A phenylalanine lies exposed on a helix of the target, with arginine, glutamine and serine side chains around it. This greasy patch in polar, largely basic surroundings is the most distinctive feature of the site. The target is a UspA domain-containing protein from *Furfurilactobacillus siliginis*, and the binder is a minibinder of 81 residues. Every structure and every effect on binding described here is computed; none is measured.

Target sequence: MAAMSETRKQVLVAVDMSRHANVVVDFAIYVARKTGLGMLITYVINESAYHMDADDPNLSRVINSESDFAHRQLEEFAQRAQKRGVDDCDIQVLYGNPKEVLVHAASAAIIDHVIIGAHGKHSVSDTVIGSTTDFVVYRSSKTVTVVKS

Starting binder sequence: MKKEFMFDNGVPAMITPGFVFIGGELYPIKNAKDFIKVLKEIRKEAGLSKDDLKIAVENYLEVYPDLSEEEKKELEDFLKE

A model of the two together, with the target as the first chain:
Amino acid sequence: MAAMSETRKQVLVAVDMSRHANVVVDFAIYVARKTGLGMLITYVINESAYHMDADDPNLSRVINSESDFAHRQLEEFAQRAQKRGVDDCDIQVLYGNPKEVLVHAASAAIIDHVIIGAHGKHSVSDTVIGSTTDFVVYRSSKTVTVVKS
Amino acid sequence: MKKEFMFDNGVPAMITPGFVFIGGELYPIKNAKDFIKVLKEIRKEAGLSKDDLKIAVENYLEVYPDLSEEEKKELEDFLKE
Repeated sequence: MAAMSETRKQVLVAVDMSRHANVVVDFAIYVARKTGLGMLITYVINESAYHMDADDPNLSRVINSESDFAHRQLEEFAQRAQKRGVDDCDIQVLYGNPKEVLVHAASAAIIDHVIIGAHGKHSVSDTVIGSTTDFVVYRSSKTVTVVKS
Repeated sequence: MKKEFMFDNGVPAMITPGFVFIGGELYPIKNAKDFIKVLKEIRKEAGLSKDDLKIAVENYLEVYPDLSEEEKKELEDFLKE
């Protein structure tokens, strides 16, 4: 079987750039190391949350700025994973409604399961499950691990 | 010009002309008053300490080095709160 390799399955790691993101990523690194799975660190840009008109001449600049920033931040998470022994770690920045986008991304055959934080970026209480997390848990066809922090 | 930075609590941020990105959210800003308003609104959710607010203002000043004395005083007064 020399020169042949199978595509390694990955855990989809959903991050929101909140103060909780580091805990979610660190837990995902632990899971990947224990299971031999790769990691796919995923961030979703929600353009509708900008509160900008669709024809605003600055809209493309704002989207591109967030995209560039998100890529750099996800690369830092990927470097942390690699330094801790997870050599199969990819990143992706997706666009749209986080609820729908994450469920769809998780449905891909390469995705073994989903890791997502318990709290949304607007939660003021540590006891409240975020609406995106709740939706992904309920709608995803894959196992979902919810990380408390 | 834009300025990317990290708060002490690990929250990433970016300030660029016309908006600021903090803690996974994007906020339009036109001036120092808008920036102060954003910081006041999000400080609890983003877990920003007084030192983090100082970091935010320092980075804002790097993006807008030619602020009026009135705006500079608004930022200074905010940090004293």

The phenylalanine is the target's Phe69. In the starting model, Pro12, Met14 and Phe21 of the binder pack on it, as does Glu4, which also forms a salt bridge with the target's Arg72. Further along the site, the binder's Phe19 and Leu26 cover the target's Val62, and Leu26 also reaches Tyr50. At the far edge, Glu25 and Glu45 meet the target's Lys121 and His122. The starting binder is the first working design, and each trial is compared with the working design of the moment.

## Trial 1: E4V + M14I + G24K

Three binder positions change. Glu4, on the first strand, packs on the target's Phe69 and pairs with Arg72. Met14, on the second strand, packs on Ser65 and Phe69. Gly24, in a loop, makes a backbone hydrogen bond to Lys121.

Carrying E4V + M14I + G24K, the binder is predicted to form a far weaker interaction with the target than the working design does, so the working design stays. The model offers no reliable placement for the new side chains. One likely factor is charge: valine cannot pair with Arg72, and Lys24 would sit near the target's Lys121.

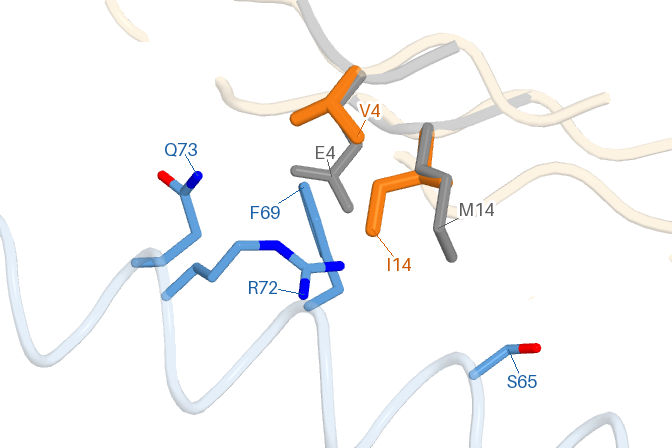
Binder replacements E4V and M14I near target residues Ser65, Phe69, Arg72 and Gln73, with the variant laid onto the earlier design's pose; old side chains are gray, new ones orange and target residues blue. In every panel, a dashed line is a polar contact in that particular model; the text goes by what most predictions agree on, which may be fewer bonds.

## Trial 2: G24Y + G47R

Gly24 of the binder again changes, this time to tyrosine; its backbone bonds to the target's Lys121. Gly47, in another loop, only grazes the target's Arg19.

Our model estimates that G24Y + G47R greatly diminishes binding, and neither replacement is kept. No trustworthy contacts can be read for either new residue. Arg47 would bring like charge toward Arg19, which may contribute, but the pair cannot be separated.

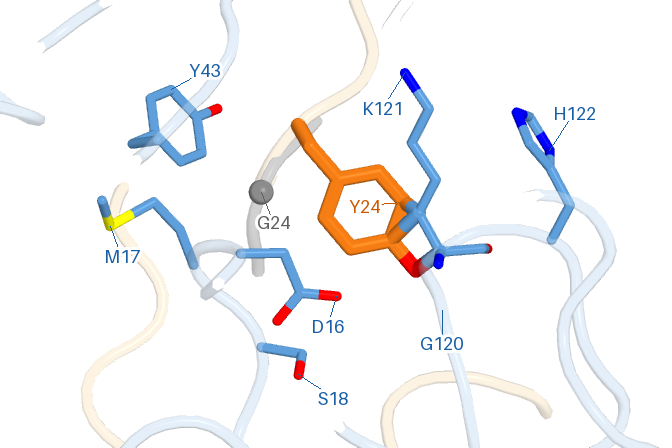
Binder replacement G24Y near target residues Met17, Ser18, Tyr43, Lys121 and His122.

## Trial 3: P17E + L26A + Y27F

Pro17, in a binder loop, makes a backbone hydrogen bond to the target's Arg61. Leu26, on the fourth strand, packs on Tyr50 and Val62. Its neighbor Tyr27 has no steady contact.

Provided P17E + L26A + Y27F is present, the binder's hold on the target is predicted to tighten, and all three replacements enter the working design. Glu17 keeps the backbone bond to Arg61. Ala26 gives up Val62 but stays on Tyr50 and gains a backbone-to-backbone bond with His51. Phe27 and the binder's Pro28 now pack on His51, while Glu25 loses its salt bridge with Lys121. The new aromatic contact with His51 probably helps, though the trial does not isolate it.

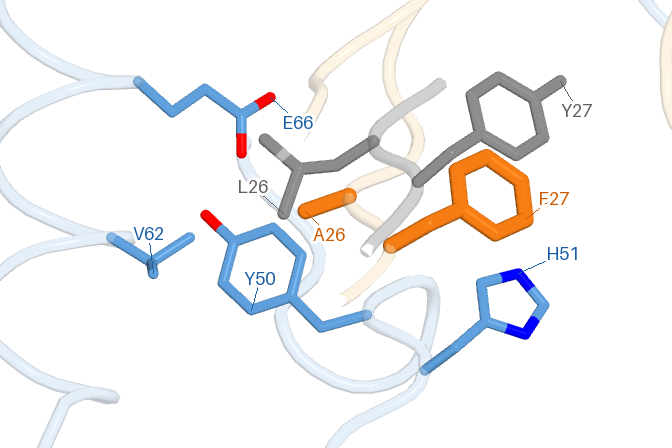
Binder replacements L26A and Y27F near target residues Tyr50, His51, Val62 and Glu66.

## Trial 4: E17R + F19Y + P28I

In the working design, the binder's Glu17 bonds through its backbone to the target's Arg61. Phe19, on the third strand, packs on Met52, Asn58, Arg61 and Val62. Pro28, on the fourth strand, packs on His51.

After E17R + F19Y + P28I, the binder is expected to hold on to the target more loosely than the working design does, which therefore remains unchanged. The new contacts cannot be placed with confidence. Arg17 would put positive charge near Arg61, a plausible source of repulsion, but the three effects remain entangled.

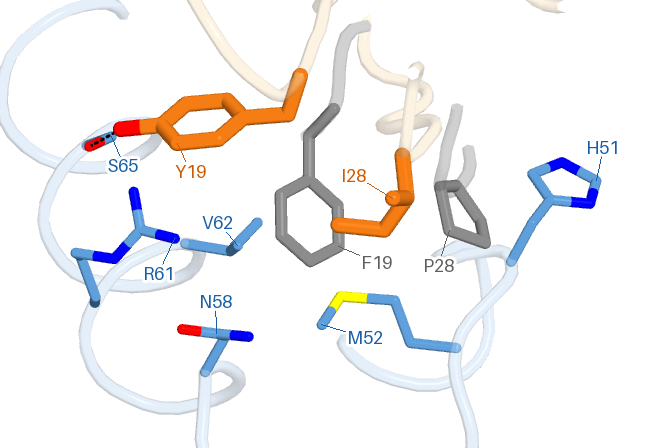
Binder replacements F19Y and P28I near target residues His51, Met52, Asn58, Arg61, Val62 and Ser65.

## Trial 5: E4P + A46Y

Glu4 of the binder still packs on the target's Phe69 and pairs with Arg72. Ala46, on the binder's first helix, makes a backbone hydrogen bond to Arg19.

Carrying E4P + A46Y, the binder is predicted to form a much weaker interaction with the target than the working design does, and the replacements are dropped. The new arrangement is too uncertain to describe. Proline, like the valine of trial 1, has no charge to offer Arg72, which may be part of the cause.

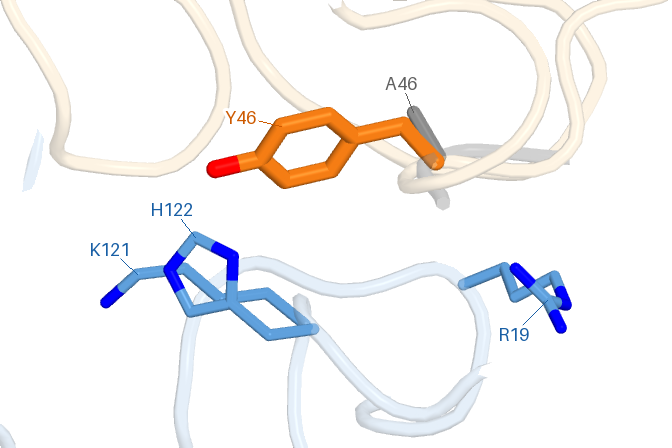
Binder replacement A46Y near target residues Arg19, Lys121 and His122.

## Trial 6: M6Y

Met6, on the binder's first strand, makes only marginal contact with the target's Gln73.

Our model estimates that M6Y leaves binding about the same, and the working design keeps Met6. Tyr6 packs on Gln73 and forms hydrogen bonds with Gln73 and Glu76. Elsewhere, the binder's Phe19 loses Met52, Ala46 loses its backbone bond to Arg19, and Pro28 gains contact with Met52. The local gains may simply be offset by these losses.

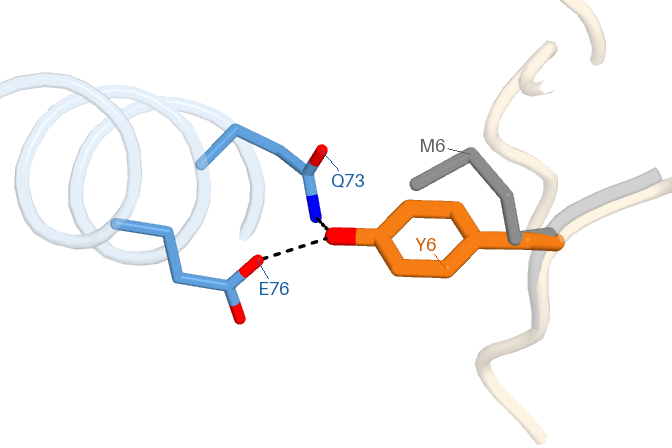
Binder replacement M6Y near target residues Gln73 and Glu76.

## Trial 7: A13V + E25R

Ala13, on the binder's second strand, lies at the fringe of the target's Phe69. Glu25, on the fourth strand, packs on Lys121 and hydrogen-bonds to His122.

Provided A13V + E25R is present, the binder's hold on the target is predicted to loosen greatly, so both replacements are set aside. The model does not settle on a dependable pose for them. Arg25 would face Lys121 with like charge, a likely but unisolated part of the problem.

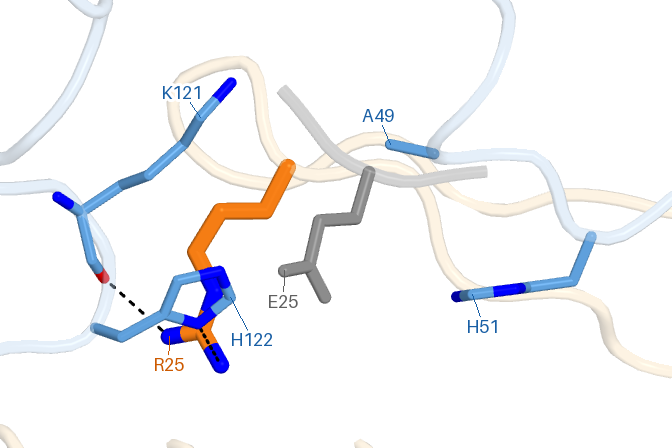
Binder replacement E25R near target residues Ala49, His51, Lys121 and His122.

## Trial 8: T16D + F19Y

Thr16, on the binder's second strand, has slight contact with the target's Arg61. Phe19 packs on Met52, Asn58, Arg61 and Val62.

After T16D + F19Y, the binder is expected to hold on to the target more tightly than the working design does, and both replacements are carried forward. Asp16 hydrogen-bonds to Ser65. Tyr19 keeps Met52, Arg61 and Val62 but not Asn58. The binder's Phe21 gains Ser65, while Ala46 loses its backbone bond to Arg19. Asp16 also brings negative charge close to Arg61, which may help. Since F19Y was also part of trial 4, its setting or its companions evidently matter.

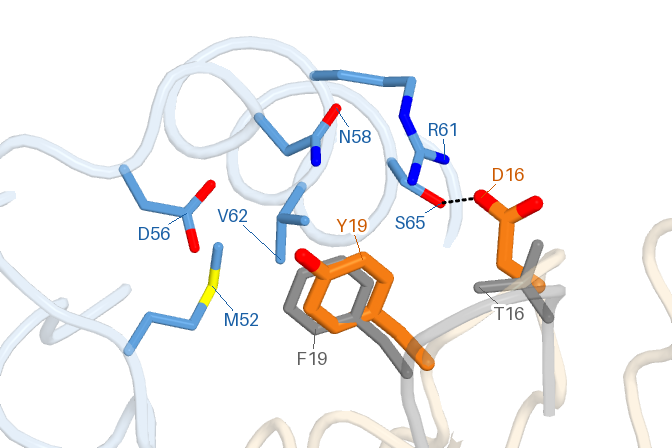
Binder replacements T16D and F19Y near target residues Met52, Asp56, Asn58, Arg61, Val62 and Ser65.

## Trial 9: F27K

Phe27, on the binder's fourth strand, packs on the target's His51.

Carrying F27K, the binder is predicted to form a weaker interaction with the target than the working design does, and Phe27 stays. Lys27 finds no steady contact. The surrounding contacts with His51 also go: the hydrogen bond from Glu25, the backbone pairing of Ala26 and the packing of Pro28. Lysine lacks the aromatic ring that phenylalanine sets against His51, the probable reason for the loss.

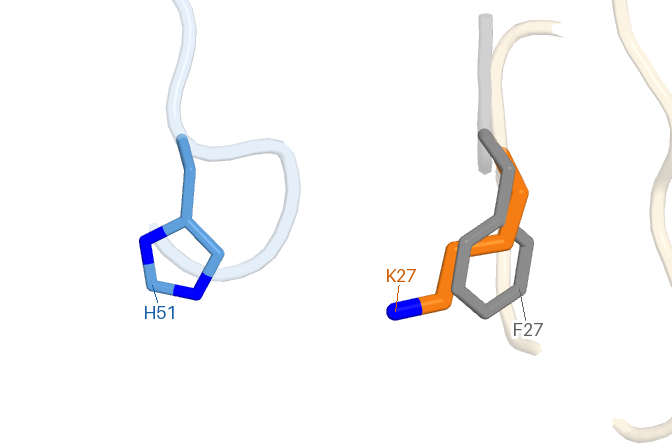
Binder replacement F27K near target residue His51.

## Trial 10: M14F + G23E + F27L

Met14 of the binder packs on the target's Ser65 and Phe69. Gly23, in a loop, only skims Asp16, Met17 and Lys121 of the target. Phe27 packs on His51.

Our model estimates that M14F + G23E + F27L greatly diminishes binding, and none of the three is retained. Yet Phe14 keeps its two contacts and adds Glu66, and Glu23 forms a salt bridge with the target's Arg19 and a hydrogen bond to its backbone. Leu27, however, has no steady contact. As in trial 9, losing the aromatic ring at His51 may hurt, but the contacts do not account for so large a fall.

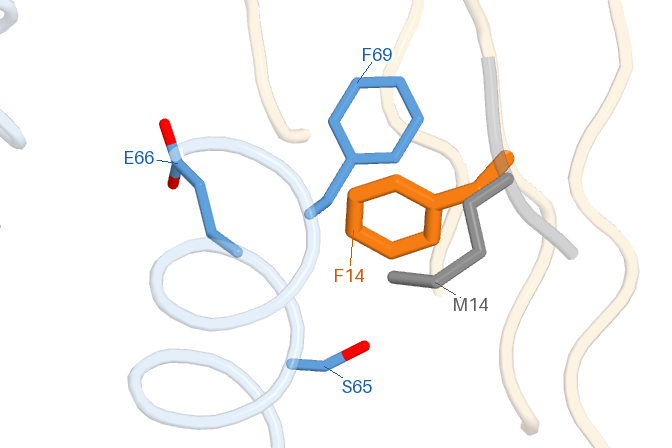
Binder replacement M14F near target residues Ser65, Glu66 and Phe69.

## Trial 11: Y19W + E25Q

Tyr19 of the binder packs on the target's Met52, Arg61 and Val62. Glu25 hydrogen-bonds to His51.

Provided Y19W + E25Q is present, the binder's hold on the target is predicted to loosen, so Tyr19 and Glu25 remain. Trp19 keeps Met52 and Val62 but loses Arg61. Gln25 has only faint contact with Lys121 and His122, and the binder's Ala26 and Pro28 let go of His51. Glutamine lacks the negative charge that suits nearby Lys121, which may explain part of the loss.

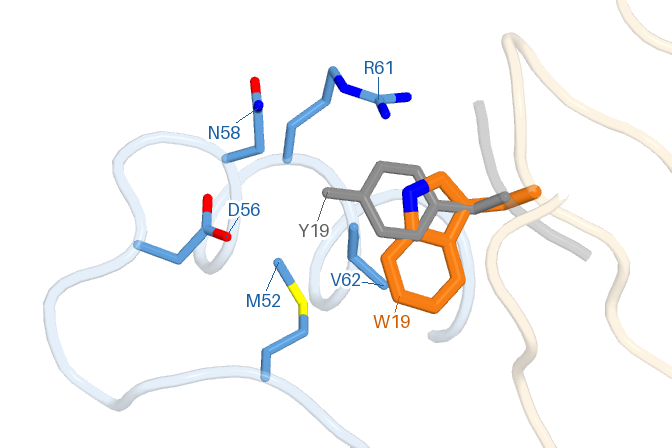
Binder replacement Y19W near target residues Met52, Asp56, Asn58, Arg61 and Val62.

## Trial 12: F21H + G47E

Phe21, on the binder's third strand, packs on the target's Val62, Ser65 and Glu66. Gly47 sits at the margin of Arg19.

After F21H + G47E, the binder is expected to hold on to the target more loosely than the working design does, and neither replacement is adopted. His21 packs on Glu66 and Phe69 and hydrogen-bonds to Glu66, but loses Val62. Glu47 gains a salt bridge with Arg19, while the binder's Glu45 loses its backbone bond there. Histidine is smaller and more polar than phenylalanine, so it probably suits this greasy patch less well.

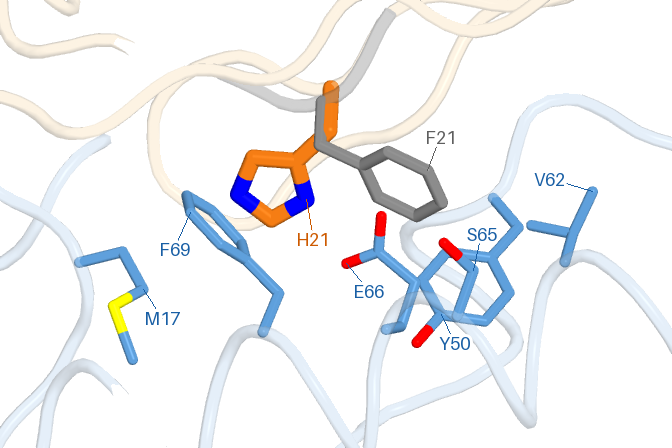
Binder replacement F21H near target residues Met17, Tyr50, Val62, Ser65, Glu66 and Phe69.

## Trial 13: A26W

Ala26, on the binder's fourth strand, packs on the target's Tyr50 and pairs backbone to backbone with Ala49 and His51.

Carrying A26W, the binder is predicted to form a stronger interaction with the target than the working design does, and Trp26 joins it. Trp26 packs on Tyr50, Val62, Ser65 and Glu66, hydrogen-bonds to Glu66 and keeps the backbone pairing with His51. The binder's Tyr19 gains hydrogen bonds to Asp56 and Asn58. Some contacts at Arg72 and Gln73 disappear. The likely benefit is size: the broad aromatic side chain covers surface that alanine leaves open.

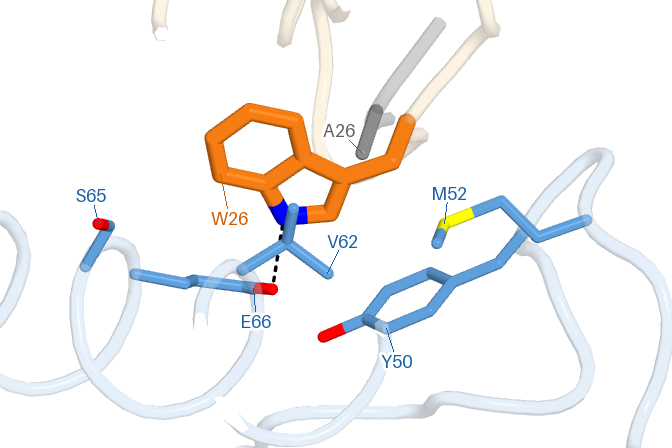
Binder replacement A26W near target residues Tyr50, Met52, Val62, Ser65 and Glu66.

## Trial 14: V20L + F27Y

Val20, on the binder's third strand, has no steady contact with the target. Phe27 packs on His51.

Our model estimates that V20L + F27Y boosts binding, and both replacements are carried forward. Leu20 still has no steady contact, and Tyr27 packs on His51 just as phenylalanine does. The binder's Val11 loses Ser18. Nothing in these contacts explains the gain.

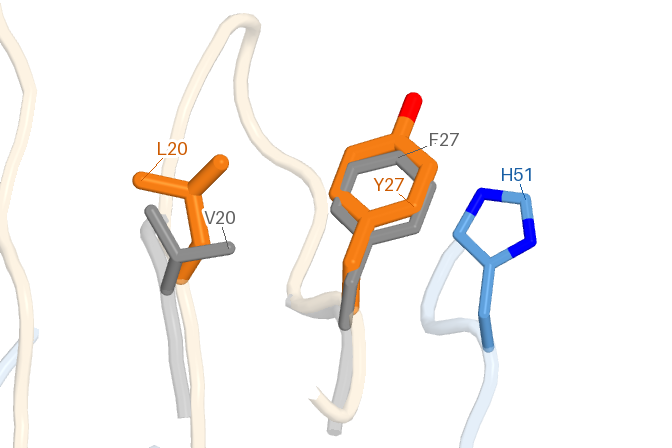
Binder replacements V20L and F27Y near target residue His51.

## Trial 15: Y19A + W26P + E74Q

Tyr19 of the binder packs on the target's Met52, Asn58 and Val62 and hydrogen-bonds to Asp56 and Asn58. Trp26 packs on Tyr50, Val62, Ser65 and Glu66, with hydrogen bonds to Glu66 and the backbone of His51. Glu74, on the third helix, has no steady contact.

Provided Y19A + W26P + E74Q is present, the binder's hold on the target is predicted to loosen greatly, and the working design is left as it was. Ala19 touches nothing steadily, Pro26 keeps only Tyr50 and Val62, and Gln74 remains without contact. The binder's Asp16 and Glu17 also lose their bonds to Arg61. Replacing two large aromatic residues with small ones is the likely main cause.

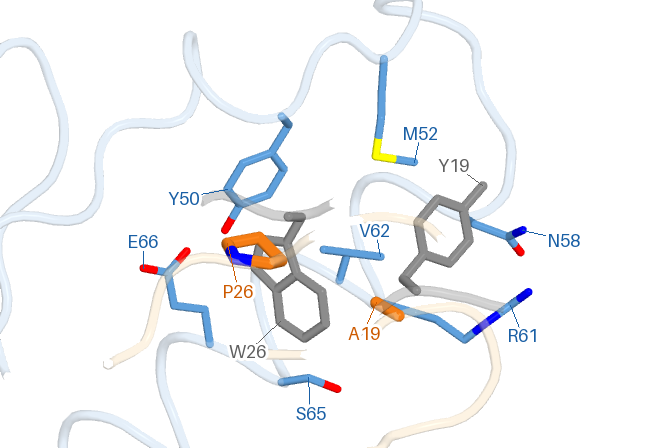
Binder replacements Y19A and W26P near target residues Tyr50, Met52, Asn58, Arg61, Val62, Ser65 and Glu66.

## Trial 16: E45K

Glu45, on the binder's first helix, packs on the target's His122 and hydrogen-bonds to it, and its backbone bonds to Arg19.

After E45K, the binder is expected to hold on to the target about as tightly as the working design does, and Glu45 is kept. Lys45 still packs on His122 but makes neither hydrogen bond. The retained packing may be enough to preserve the predicted hold.

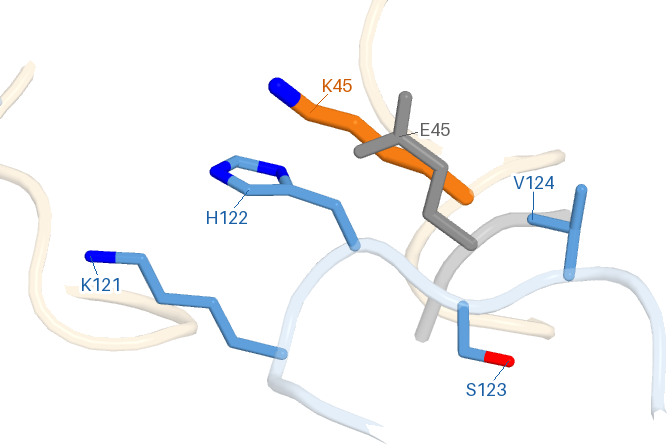
Binder replacement E45K near target residues Lys121, His122, Ser123 and Val124.

## The best design

The best design is the one that emerges from trial 14. Relative to the start it carries T16D + P17E + F19Y + V20L + L26W; position 27 has returned to its original tyrosine. It is predicted to bind far more strongly than the starting binder.

Best binder sequence: MKKEFMFDNGVPAMIDEGYLFIGGEWYPIKNAKDFIKVLKEIRKEAGLSKDDLKIAVENYLEVYPDLSEEEKKELEDFLKE

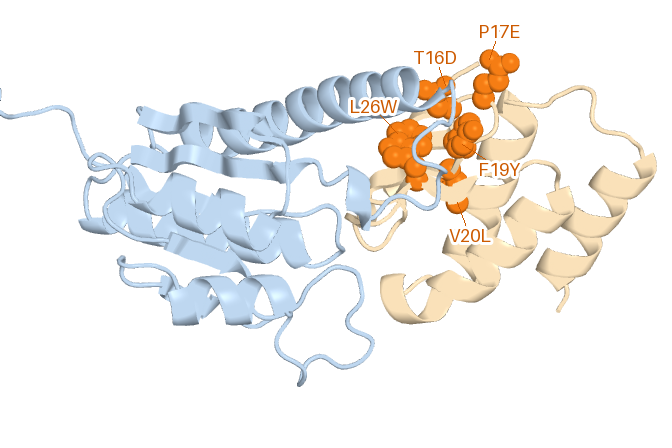
The whole final complex, with the target in pale blue, the binder in pale orange and the side chains that differ from the start as orange spheres.

## What this target wants from a binder

The predictions favor large aromatic side chains at the center. Position 26 gives the clearest lesson, because tryptophan improves on alanine there as a single replacement, spanning Tyr50, Val62, Ser65 and Glu66 of the target. Position 27 favors an aromatic residue against His51: lysine alone weakens the predicted hold, and leucine fails in company. Tyrosine suits position 19, and phenylalanine suits position 21, though their alternatives were tried only alongside other changes.

Around this center, the target's basic residues favor acidic partners: Glu4 for Arg72, Asp16 for Arg61 and Glu25 near Lys121. Each rests on combined replacements, so the support is suggestive. At position 17, a backbone bond to Arg61 forms with either proline or glutamate, while arginine appears only in a weaker combination.

It seems wise to avoid adding positive charge near Arg61 or Lys121, shrinking the central aromatics, or filling Gly24, although no trial tests that glycine alone. Positions 6 and 45 look more tolerant, since a single replacement at each leaves predicted binding about the same. New contacts are not sufficient in themselves: trials 10 and 12 both add a salt bridge with Arg19, and both are predicted to bind less well.